Client: The target is a DUF4387 domain-containing protein from Bacillota. What is its binding site like?

Consultant: It consists mostly of beta strands, with helices and loops alongside, and mixes hydrophobic and charged side chains.

Client: Here is the target sequence: MRLMDYAEVIRSKNASPFITTLDIFFSDGEKYQTVRDSEAITPQAIAELYKIPLEDVLGIWFVDECLGIKISFLKPVPSDDPTCADLYGAQQSSPLFELNID

And the starting minibinder, of 92 residues: SRFAFLRNLSKDNLVSAYMMLMSPGPPPLRTFEEFKSFKDFEDALDYFRQYNPGLSRRVFRNFYNYLLYGEPFFEEFFFDEDEDEYWYFPDR

A model of the two together, with the target as the first chain:
């Protein structure tokens, strides 16, 4: 099963020109707990998915109160860089879609 | 609507989710009781603006009134058209 098979919504935001924040919300506690307990979402997994150094993964937080997961990392190419192909960062969540859970 | 899941959250979960969306890290405020503890609207707005300085007074007023007084729910509580953010809804 993929992360997108569990998640209700995935949001991305350019918190700064240098930082992307991803939020994952789930519609029920069992789906959230399955993803959380799978240990599939780790700094290593994020670094591999986004092709960034492990040290650039700024944090991963599991927020039980709202059935949510927050991920923050340094962008591989800053959004204000003239060479950036995705000026809006609209595709920043897509690597998460295919992450294997289980 | 796509954001129906937000309407179905308990007030504690809704406060936590709203704060999560504004915080660069984990939400520092998580419960309805904590939200209720603000002295008044201005005190609450000032607190939330520490995490989102661009938070619209009008948008926050609608959220505040929904939580405390049962006013209508508006999906726009959570979104400003000028925010640099994107939402993806699997299965929708």
């Amino acid at each position: 099963m993929r992360l997108m098979d569990y998640a209700e919504v995935i949001r991305s935001k350019n918190a700064s020109p240098f930082i992307t924040t991803l939020d994952i919300f789930f519609s029920d506690g069992e789906k959230y707990q399955t993803v959380r307990d799978s240990e599939a979402i780790t700094p290593q997994a994020i670094a591999e998915l986004y092709k960034i150094p492990l040290e650039d993964v700024l944090g991963i937080w599991f927020v039980d109160e709202c059935l949510g997961i927050k991920i923050s990392f340094l962008k591989p190419v800053p959004s204000d860089d003239p060479t950036c192909a995705d000026l809006y960062g609209a595709q920043q969540s897509s690597p998460l879609f295919e992450l294997n859970i289980d | 609507s796509r954001f129906a899941f937000l309407r179905n959250l308990s007030k504690d979960n809704l406060v936590s989710a709203y704060m999560m969306l504004m915080s660069p890290g984990p939400p520092p405020l998580r419960t309805f009781e904590e939200f209720k503890s603000f002295k008044d609207f201005e005190d609450a707005l000032d607190y939330f603006r520490q995490y989102n300085p661009g938070l619209s007074r009008r948008v926050f007023r609608n959220f505040y009134n929904y939580l405390l007084y049962g006013e209508p729910f508006f999906e726009e509580f959570f979104f400003d058209e000028d925010e640099d953010e994107y939402w993806y809804f699997p299965d929708r």

How do they meet?

Consultant: The binder's second helix sets Met20 and Leu21 against the target's strands, and the following loop passes over target Trp61 and Val63. A binder strand near the C terminus pairs with the backbone of target Ile10 and Ser12. All structures and effects here are computed predictions, not measurements.

Client: What does Pro90Tyr do in the first round?

Consultant: Predicted affinity falls. In the binder's tail, tyrosine keeps proline's contact with target Met4 but trades Ala7 for Phe97. Binder Asp84 also loses its backbone pairing with target Asn14, so the bulky ring may shift the intervening strand. The starting design remains the current lead.

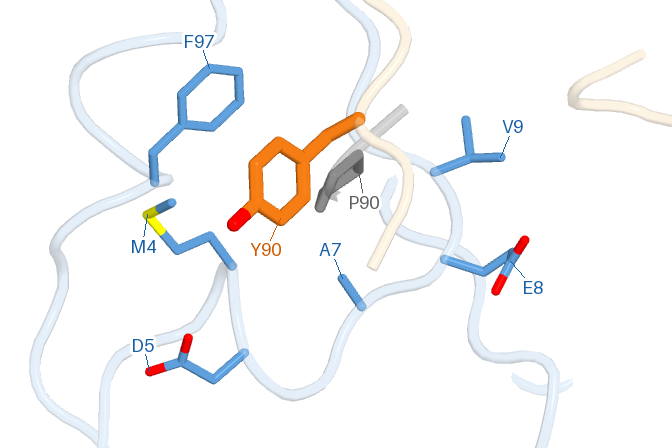
Pro90Tyr near target Met4, Ala7 and Phe97, with the old side chain gray, the new one orange and target residues blue. Only one of the repeated predictions is pictured each time, with dashes for its possible hydrogen bonds; some don't hold up in repeat predictions, and the text doesn't count them.

Client: And Arg30Lys?

Consultant: Predicted binding is about the same. This loop residue still rests against target Glu65 but loses its salt bridge, while binder Asn13 gains contact with that glutamate. The bridge may be dispensable, though arginine stays.

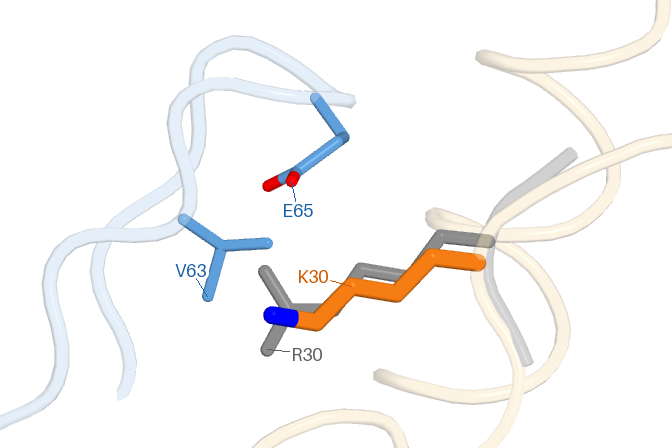
Arg30Lys beside target Val63 and Glu65.

Client: What about Pro90Arg?

Consultant: Predicted affinity holds level, so proline stays. Arginine gives up packing against target Met4 and Ala7 for hydrogen bonds to the backbone of Asp5 and Glu8. It also approaches target Lys31, whose like charge may offset those bonds.

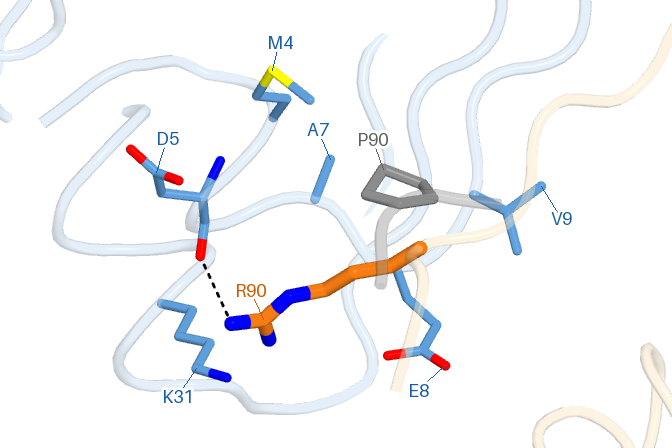
Pro90Arg with target Asp5, Glu8 and Lys31.

Client: How does Tyr47Phe fare?

Consultant: No real change in affinity is expected, and it is not kept. The edit removes a hydroxyl from the binder's fourth helix, where neither ring makes lasting contact with the target.

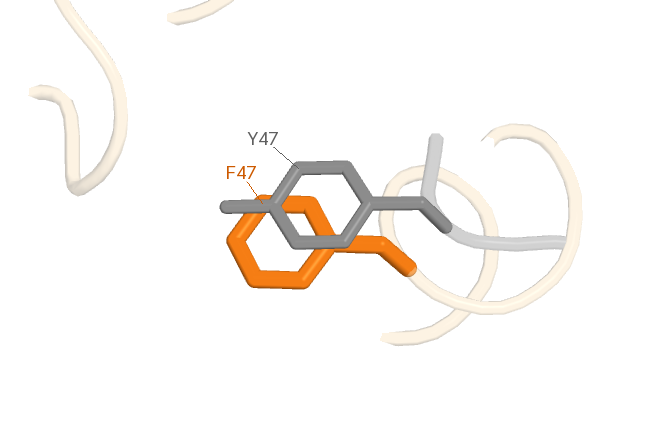
Tyr47Phe, with no target residue close enough to draw.

Client: What happens with Met20Glu?

Consultant: It is predicted to impair binding and is dropped. Methionine nestles among target Asp23, Phe25, Val63, Gly68, Ile69 and Lys70. Glutamate cannot be placed reliably, so its contacts are unknown, but burying a negative charge beside hydrophobic residues and an aspartate is probably costly.

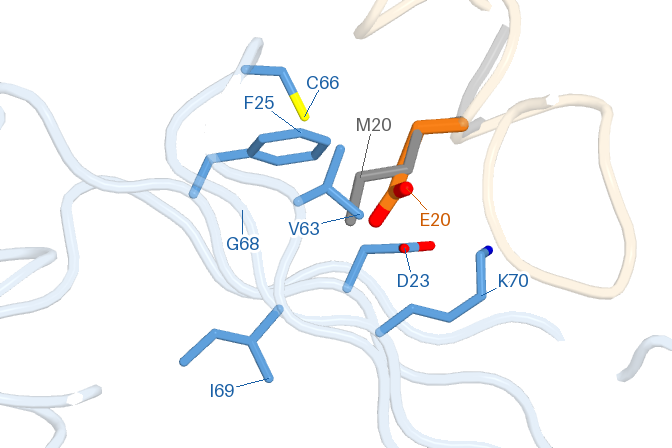
Met20Glu with target Asp23, Phe25, Val63 and Lys70.

Client: And Ser16Ile?

Consultant: Predicted affinity rises sharply, making this the current lead. Serine, in the second helix, only grazes target Val63, Glu65 and Cys66. Isoleucine packs against Glu65, and binder Asn13 gains a hydrogen bond to that residue's backbone. The larger nonpolar side chain may seat the helix better by covering the carbon portion of the glutamate.

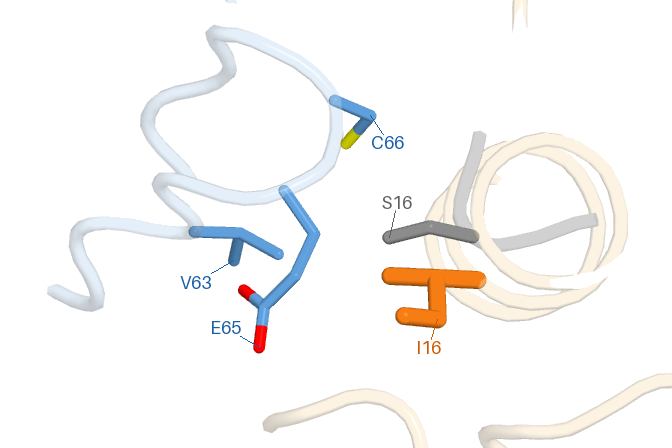
Ser16Ile beside target Val63, Glu65 and Cys66.

Client: What comes of Pro24Asn/Tyr86Val?

Consultant: Predicted binding is essentially unchanged, and neither edit is kept. Loop position 24 retains its hydrogen bond to target Ser72, and strand position 86 still pairs with target Ser12, though valine loses contact with target Ala90. Both bonds use the binder's backbone, which may explain the tolerance.

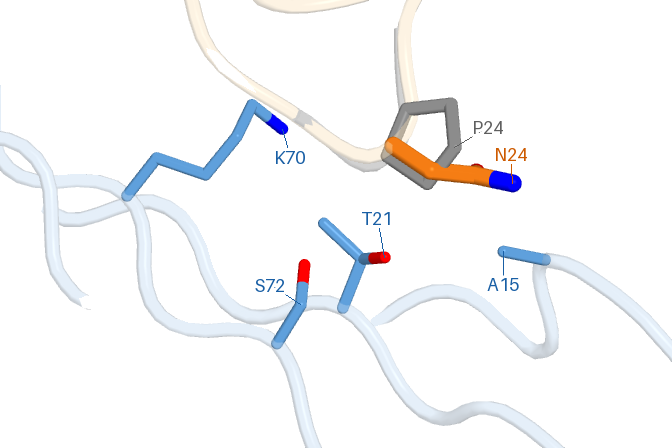
Pro24Asn near target Ala15, Lys70 and Ser72.

Client: How about Asn8Arg/Phe73Gly/Asp91Asn?

Consultant: This round brings a predicted gain, and all three enter the current lead. None of the old residues steadily touches the target. Now Arg8, in the first helix, brushes target Ser27, and Asn91 in the tail skims target Met4, Asp5 and Ala7, while loop residue Gly73 stays clear. Binder Asp84 adds a hydrogen bond to target Asn14. Removing a negative charge near target Asp5 may help, but no edit can be credited alone.

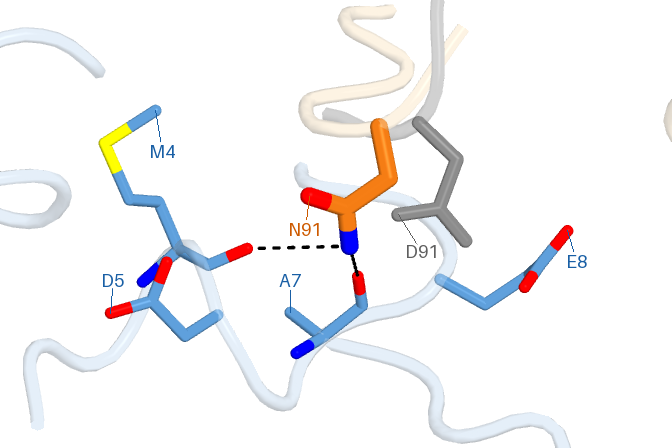
Asp91Asn near target Met4, Asp5 and Ala7.

Client: What does Gly25Leu/Arg30Leu do?

Consultant: Predicted binding is much weaker, so the pair is discarded. Leu25 reaches target Leu58 and Trp61, where glycine made little contact. However, Leu30 loses the salt bridge to target Glu65, and binder Pro27 leaves target Val63. The added bulk may displace the loop, although either edit could contribute.

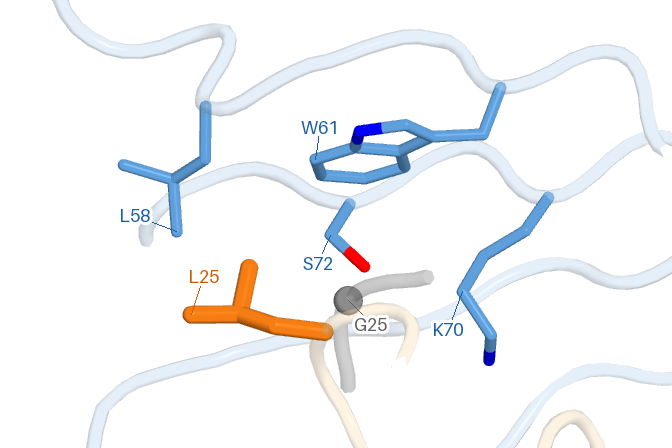
Gly25Leu beside target Leu58 and Trp61.

Client: And Phe5Trp/Arg30Ile?

Consultant: The pair is expected to reduce affinity and is set aside. In the first helix, tryptophan keeps phenylalanine's contacts with target Glu8, Val9 and Phe25 but, despite its size, loses Phe26 and Ser27. Ile30 cannot form the bridge to target Glu65. The two effects cannot be separated.

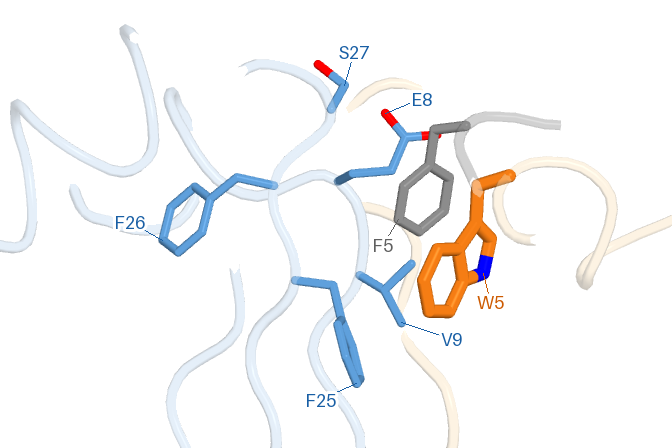
Phe5Trp with target Glu8, Val9 and Phe25.

Client: What about Pro26Arg/Arg30Lys?

Consultant: There is a large predicted loss, and the current lead stands. Arg26 touches target Trp61 as proline does, but binder Pro27 comes off target Val63, and Lys30 makes no bridge to target Glu65. Since Arg30Lys alone is neutral in the starting design, suspicion falls on position 26.

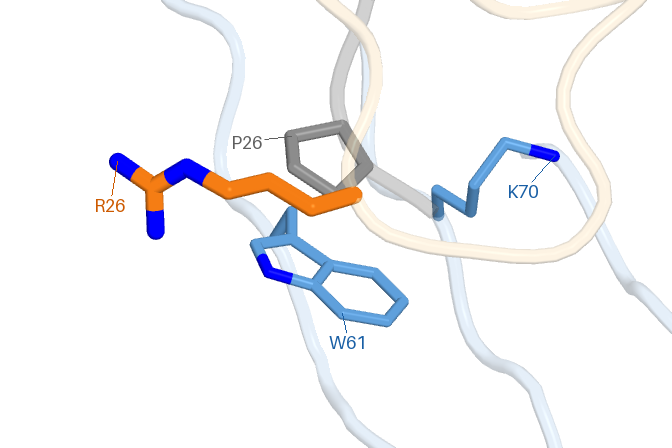
Pro26Arg near target Trp61 and Lys70.

Client: And Pro26Ile on its own?

Consultant: Predicted affinity falls steeply, so proline stays. Isoleucine preserves the contact with target Trp61, yet binder Pro27 again loses target Val63. Hydrophobicity alone seems insufficient: proline's ring restricts the backbone and probably holds the loop in a shape that fits both target residues.

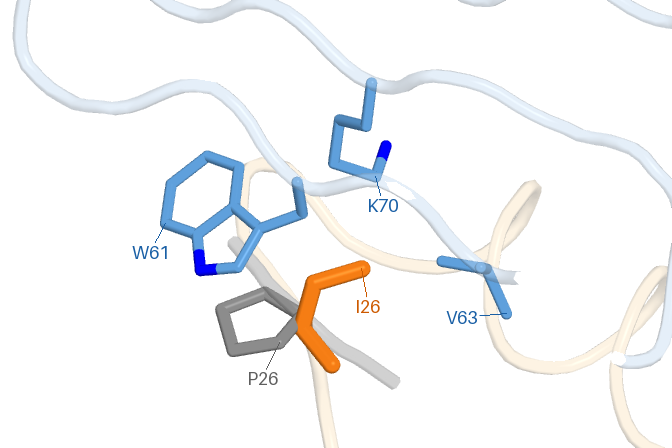
Pro26Ile with target Trp61, Val63 and Lys70.

Client: How does Pro28Lys/Gln50Arg turn out?

Consultant: It is predicted to improve binding and becomes the current lead. Neither position, in the loop and fourth helix respectively, has a stable target contact before or after. Elsewhere, binder Arg8 gains a salt bridge to target Glu8, while binder Leu21 and Tyr88 gain packing against target Asp23 and Ile10. The effect may be indirect; the contacts do not show how it arises.

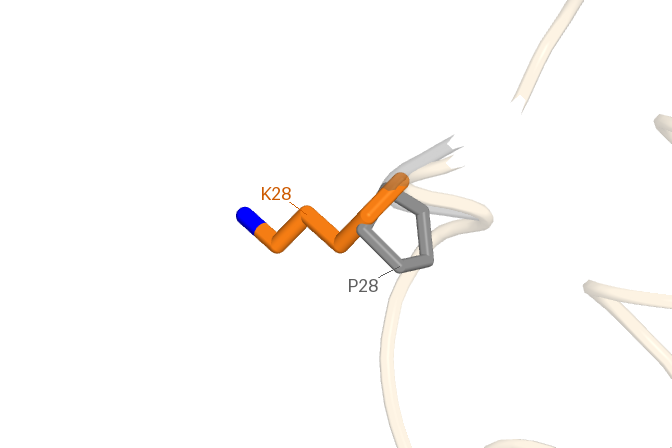
Pro28Lys, with no target residue near enough to show.

Client: What does Ser23Tyr do?

Consultant: It is expected to reduce affinity greatly and is not kept. This loop position retains its backbone hydrogen bond to target Lys70, so the contacts leave the result unexplained. Perhaps the loop cannot accommodate a large ring.

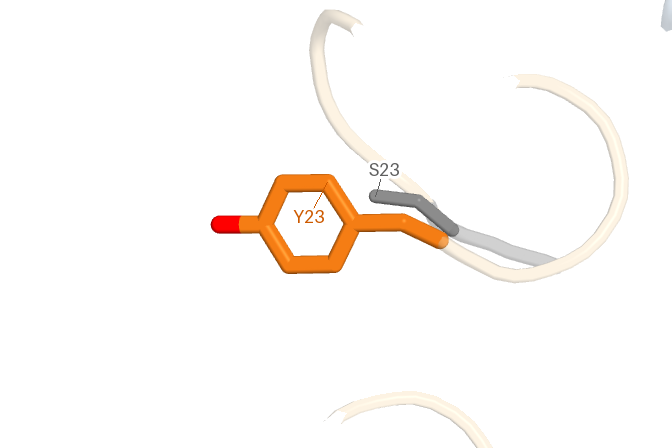
Ser23Tyr, with no target residue within drawing range.

Client: And Arg8Lys/Phe89Leu?

Consultant: Predicted binding is weaker, and both are dropped. Lysine keeps the charge but loses the salt bridge to target Glu8. Leucine, just past the binder's strand, only grazes target Val9, where phenylalanine packs. Shorter reach at either position could be responsible.

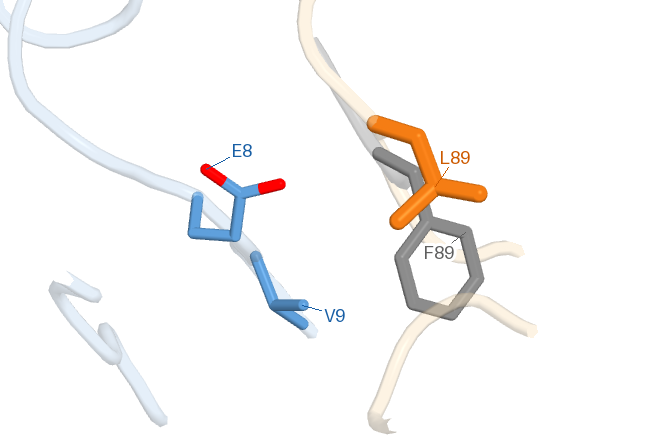
Phe89Leu beside target Glu8 and Val9.

Client: What happens with Asn13Lys/Pro24Trp?

Consultant: Predicted affinity hardly moves, leaving the current lead in place. Tryptophan keeps the backbone bond to target Ser72 and adds packing against Ile19, Thr21, Leu58 and Trp61. Meanwhile, binder position 13 loses its hydrogen bond to target Glu65, and binder Arg8 loses its salt bridge. Gains and losses may cancel.

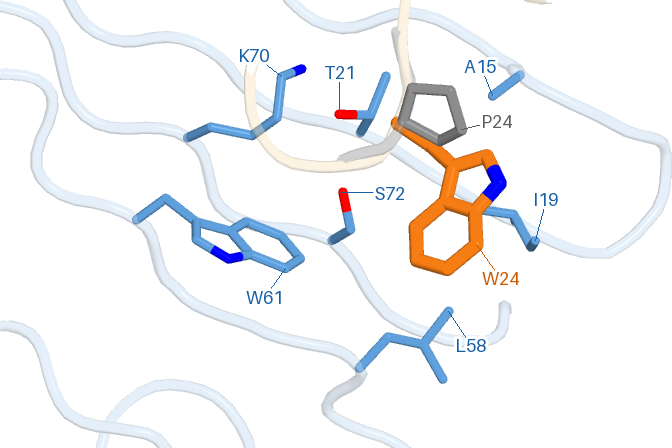
Pro24Trp among target Ile19, Thr21, Leu58 and Trp61.

Client: How about Phe5Met/Asn13Arg/Tyr88His?

Consultant: The predicted loss is large, and none is carried forward. Methionine keeps target Phe25 but loses Val9. Histidine preserves the strand pairing and contact with target Phe97, but no longer packs against target Met4 or Ile10. Arg13 retains asparagine's contacts with target Glu65, so reduced hydrophobic packing at the other two positions is the likelier cause.

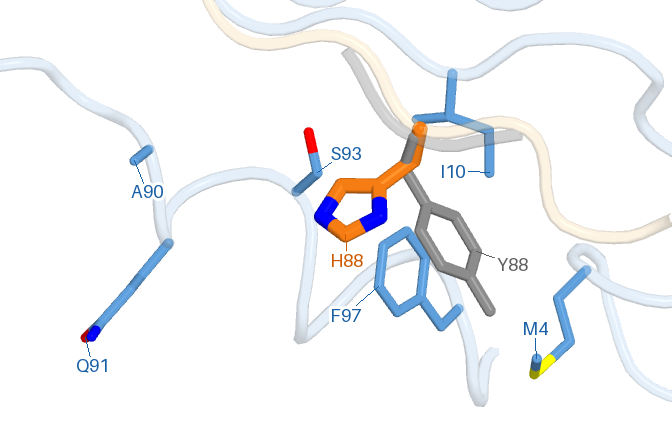
Tyr88His with target Met4, Ile10 and Phe97.

Client: And Asn13Asp/Ser23Gly?

Consultant: Affinity is expected to stay much the same, and neither is adopted. Aspartate still touches target Glu65 but loses the hydrogen bond to its backbone. Glycine keeps the bond to target Lys70, consistent with binder position 23 needing a small residue more than a hydroxyl.

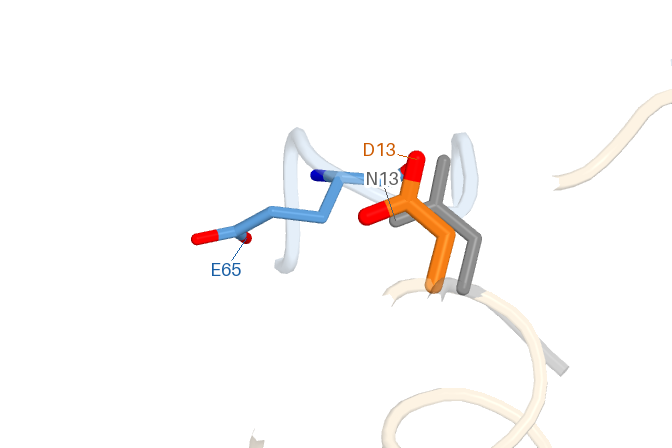
Asn13Asp beside target Glu65.

Client: What does Arg8Gly/Pro90Arg/Asn91Asp do?

Consultant: Predicted affinity falls, so the current lead stays. Glycine removes the salt bridge to target Glu8, and Asp91 loses a faint contact with target Ala7. Arg90 again bonds to the backbone of target Asp5 and Glu8, close to Lys31. That edit is neutral alone in the starting design, which points tentatively to the other two.

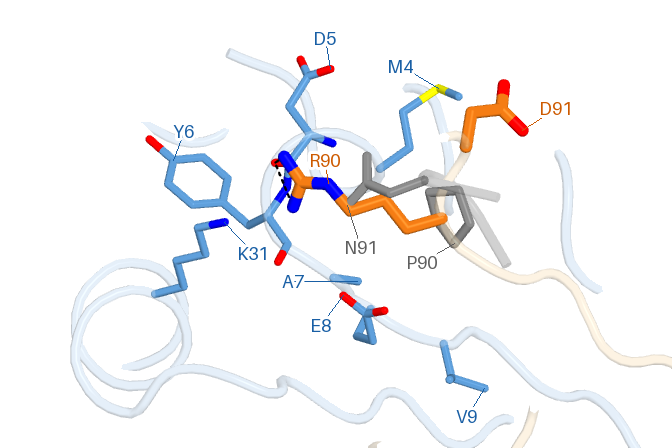
Pro90Arg/Asn91Asp near target Asp5, Ala7, Glu8 and Lys31.

Client: Which design is best overall?

Consultant: The one carrying Asn8Arg/Ser16Ile/Pro28Lys/Gln50Arg/Phe73Gly/Asp91Asn. Its predicted binding is far stronger than the starting design's, and its interface is modelled with confidence.

Its sequence is: SRFAFLRRLSKDNLVIAYMMLMSPGPPKLRTFEEFKSFKDFEDALDYFRRYNPGLSRRVFRNFYNYLLYGEPGFEEFFFDEDEDEYWYFPNR

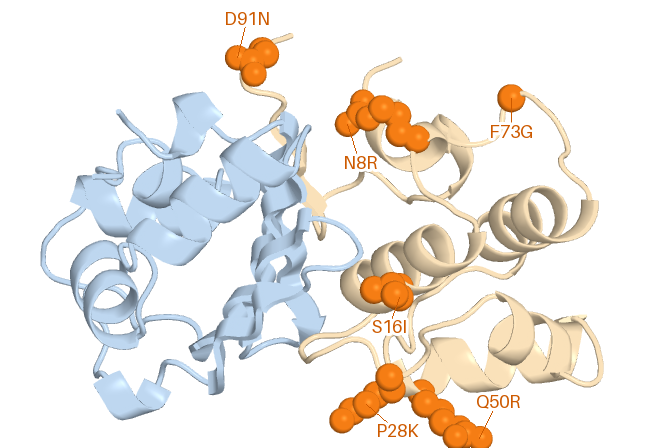
The final complex, with the target pale blue, the binder pale orange and side chains that differ from the start as orange spheres.

Client: So what does this target want from a binder?

Consultant: The predictions favor a helix with nonpolar side chains facing the target: Met20 in the patch around target Phe25 and Val63, Leu21 beside it, and Ile16 against target Glu65. That isoleucine is the only gain traced to a single edit. In the following loop, they favor a small residue at 23 and proline at 26, with Pro27 resting on target Val63. Every round that loses this contact shows a large predicted loss.

The binder's strand pairs with target Ile10 and Ser12, while its Glu85 forms salt bridges to target Arg11 and Lys13. Aromatic Phe5, Tyr88 and Phe89 on the binder appear preferred over the target's Val9, Ile10 and their hydrophobic neighbors, as does binder Arg8 near target Glu8, though that evidence comes from combined edits. Binder positions 13, 24 and 86 seem more tolerant.

The predictions argue against a negative charge at binder position 20, tyrosine at 23 or 90, and replacing Pro26. They also give little reason to add contacts at the expense of existing ones.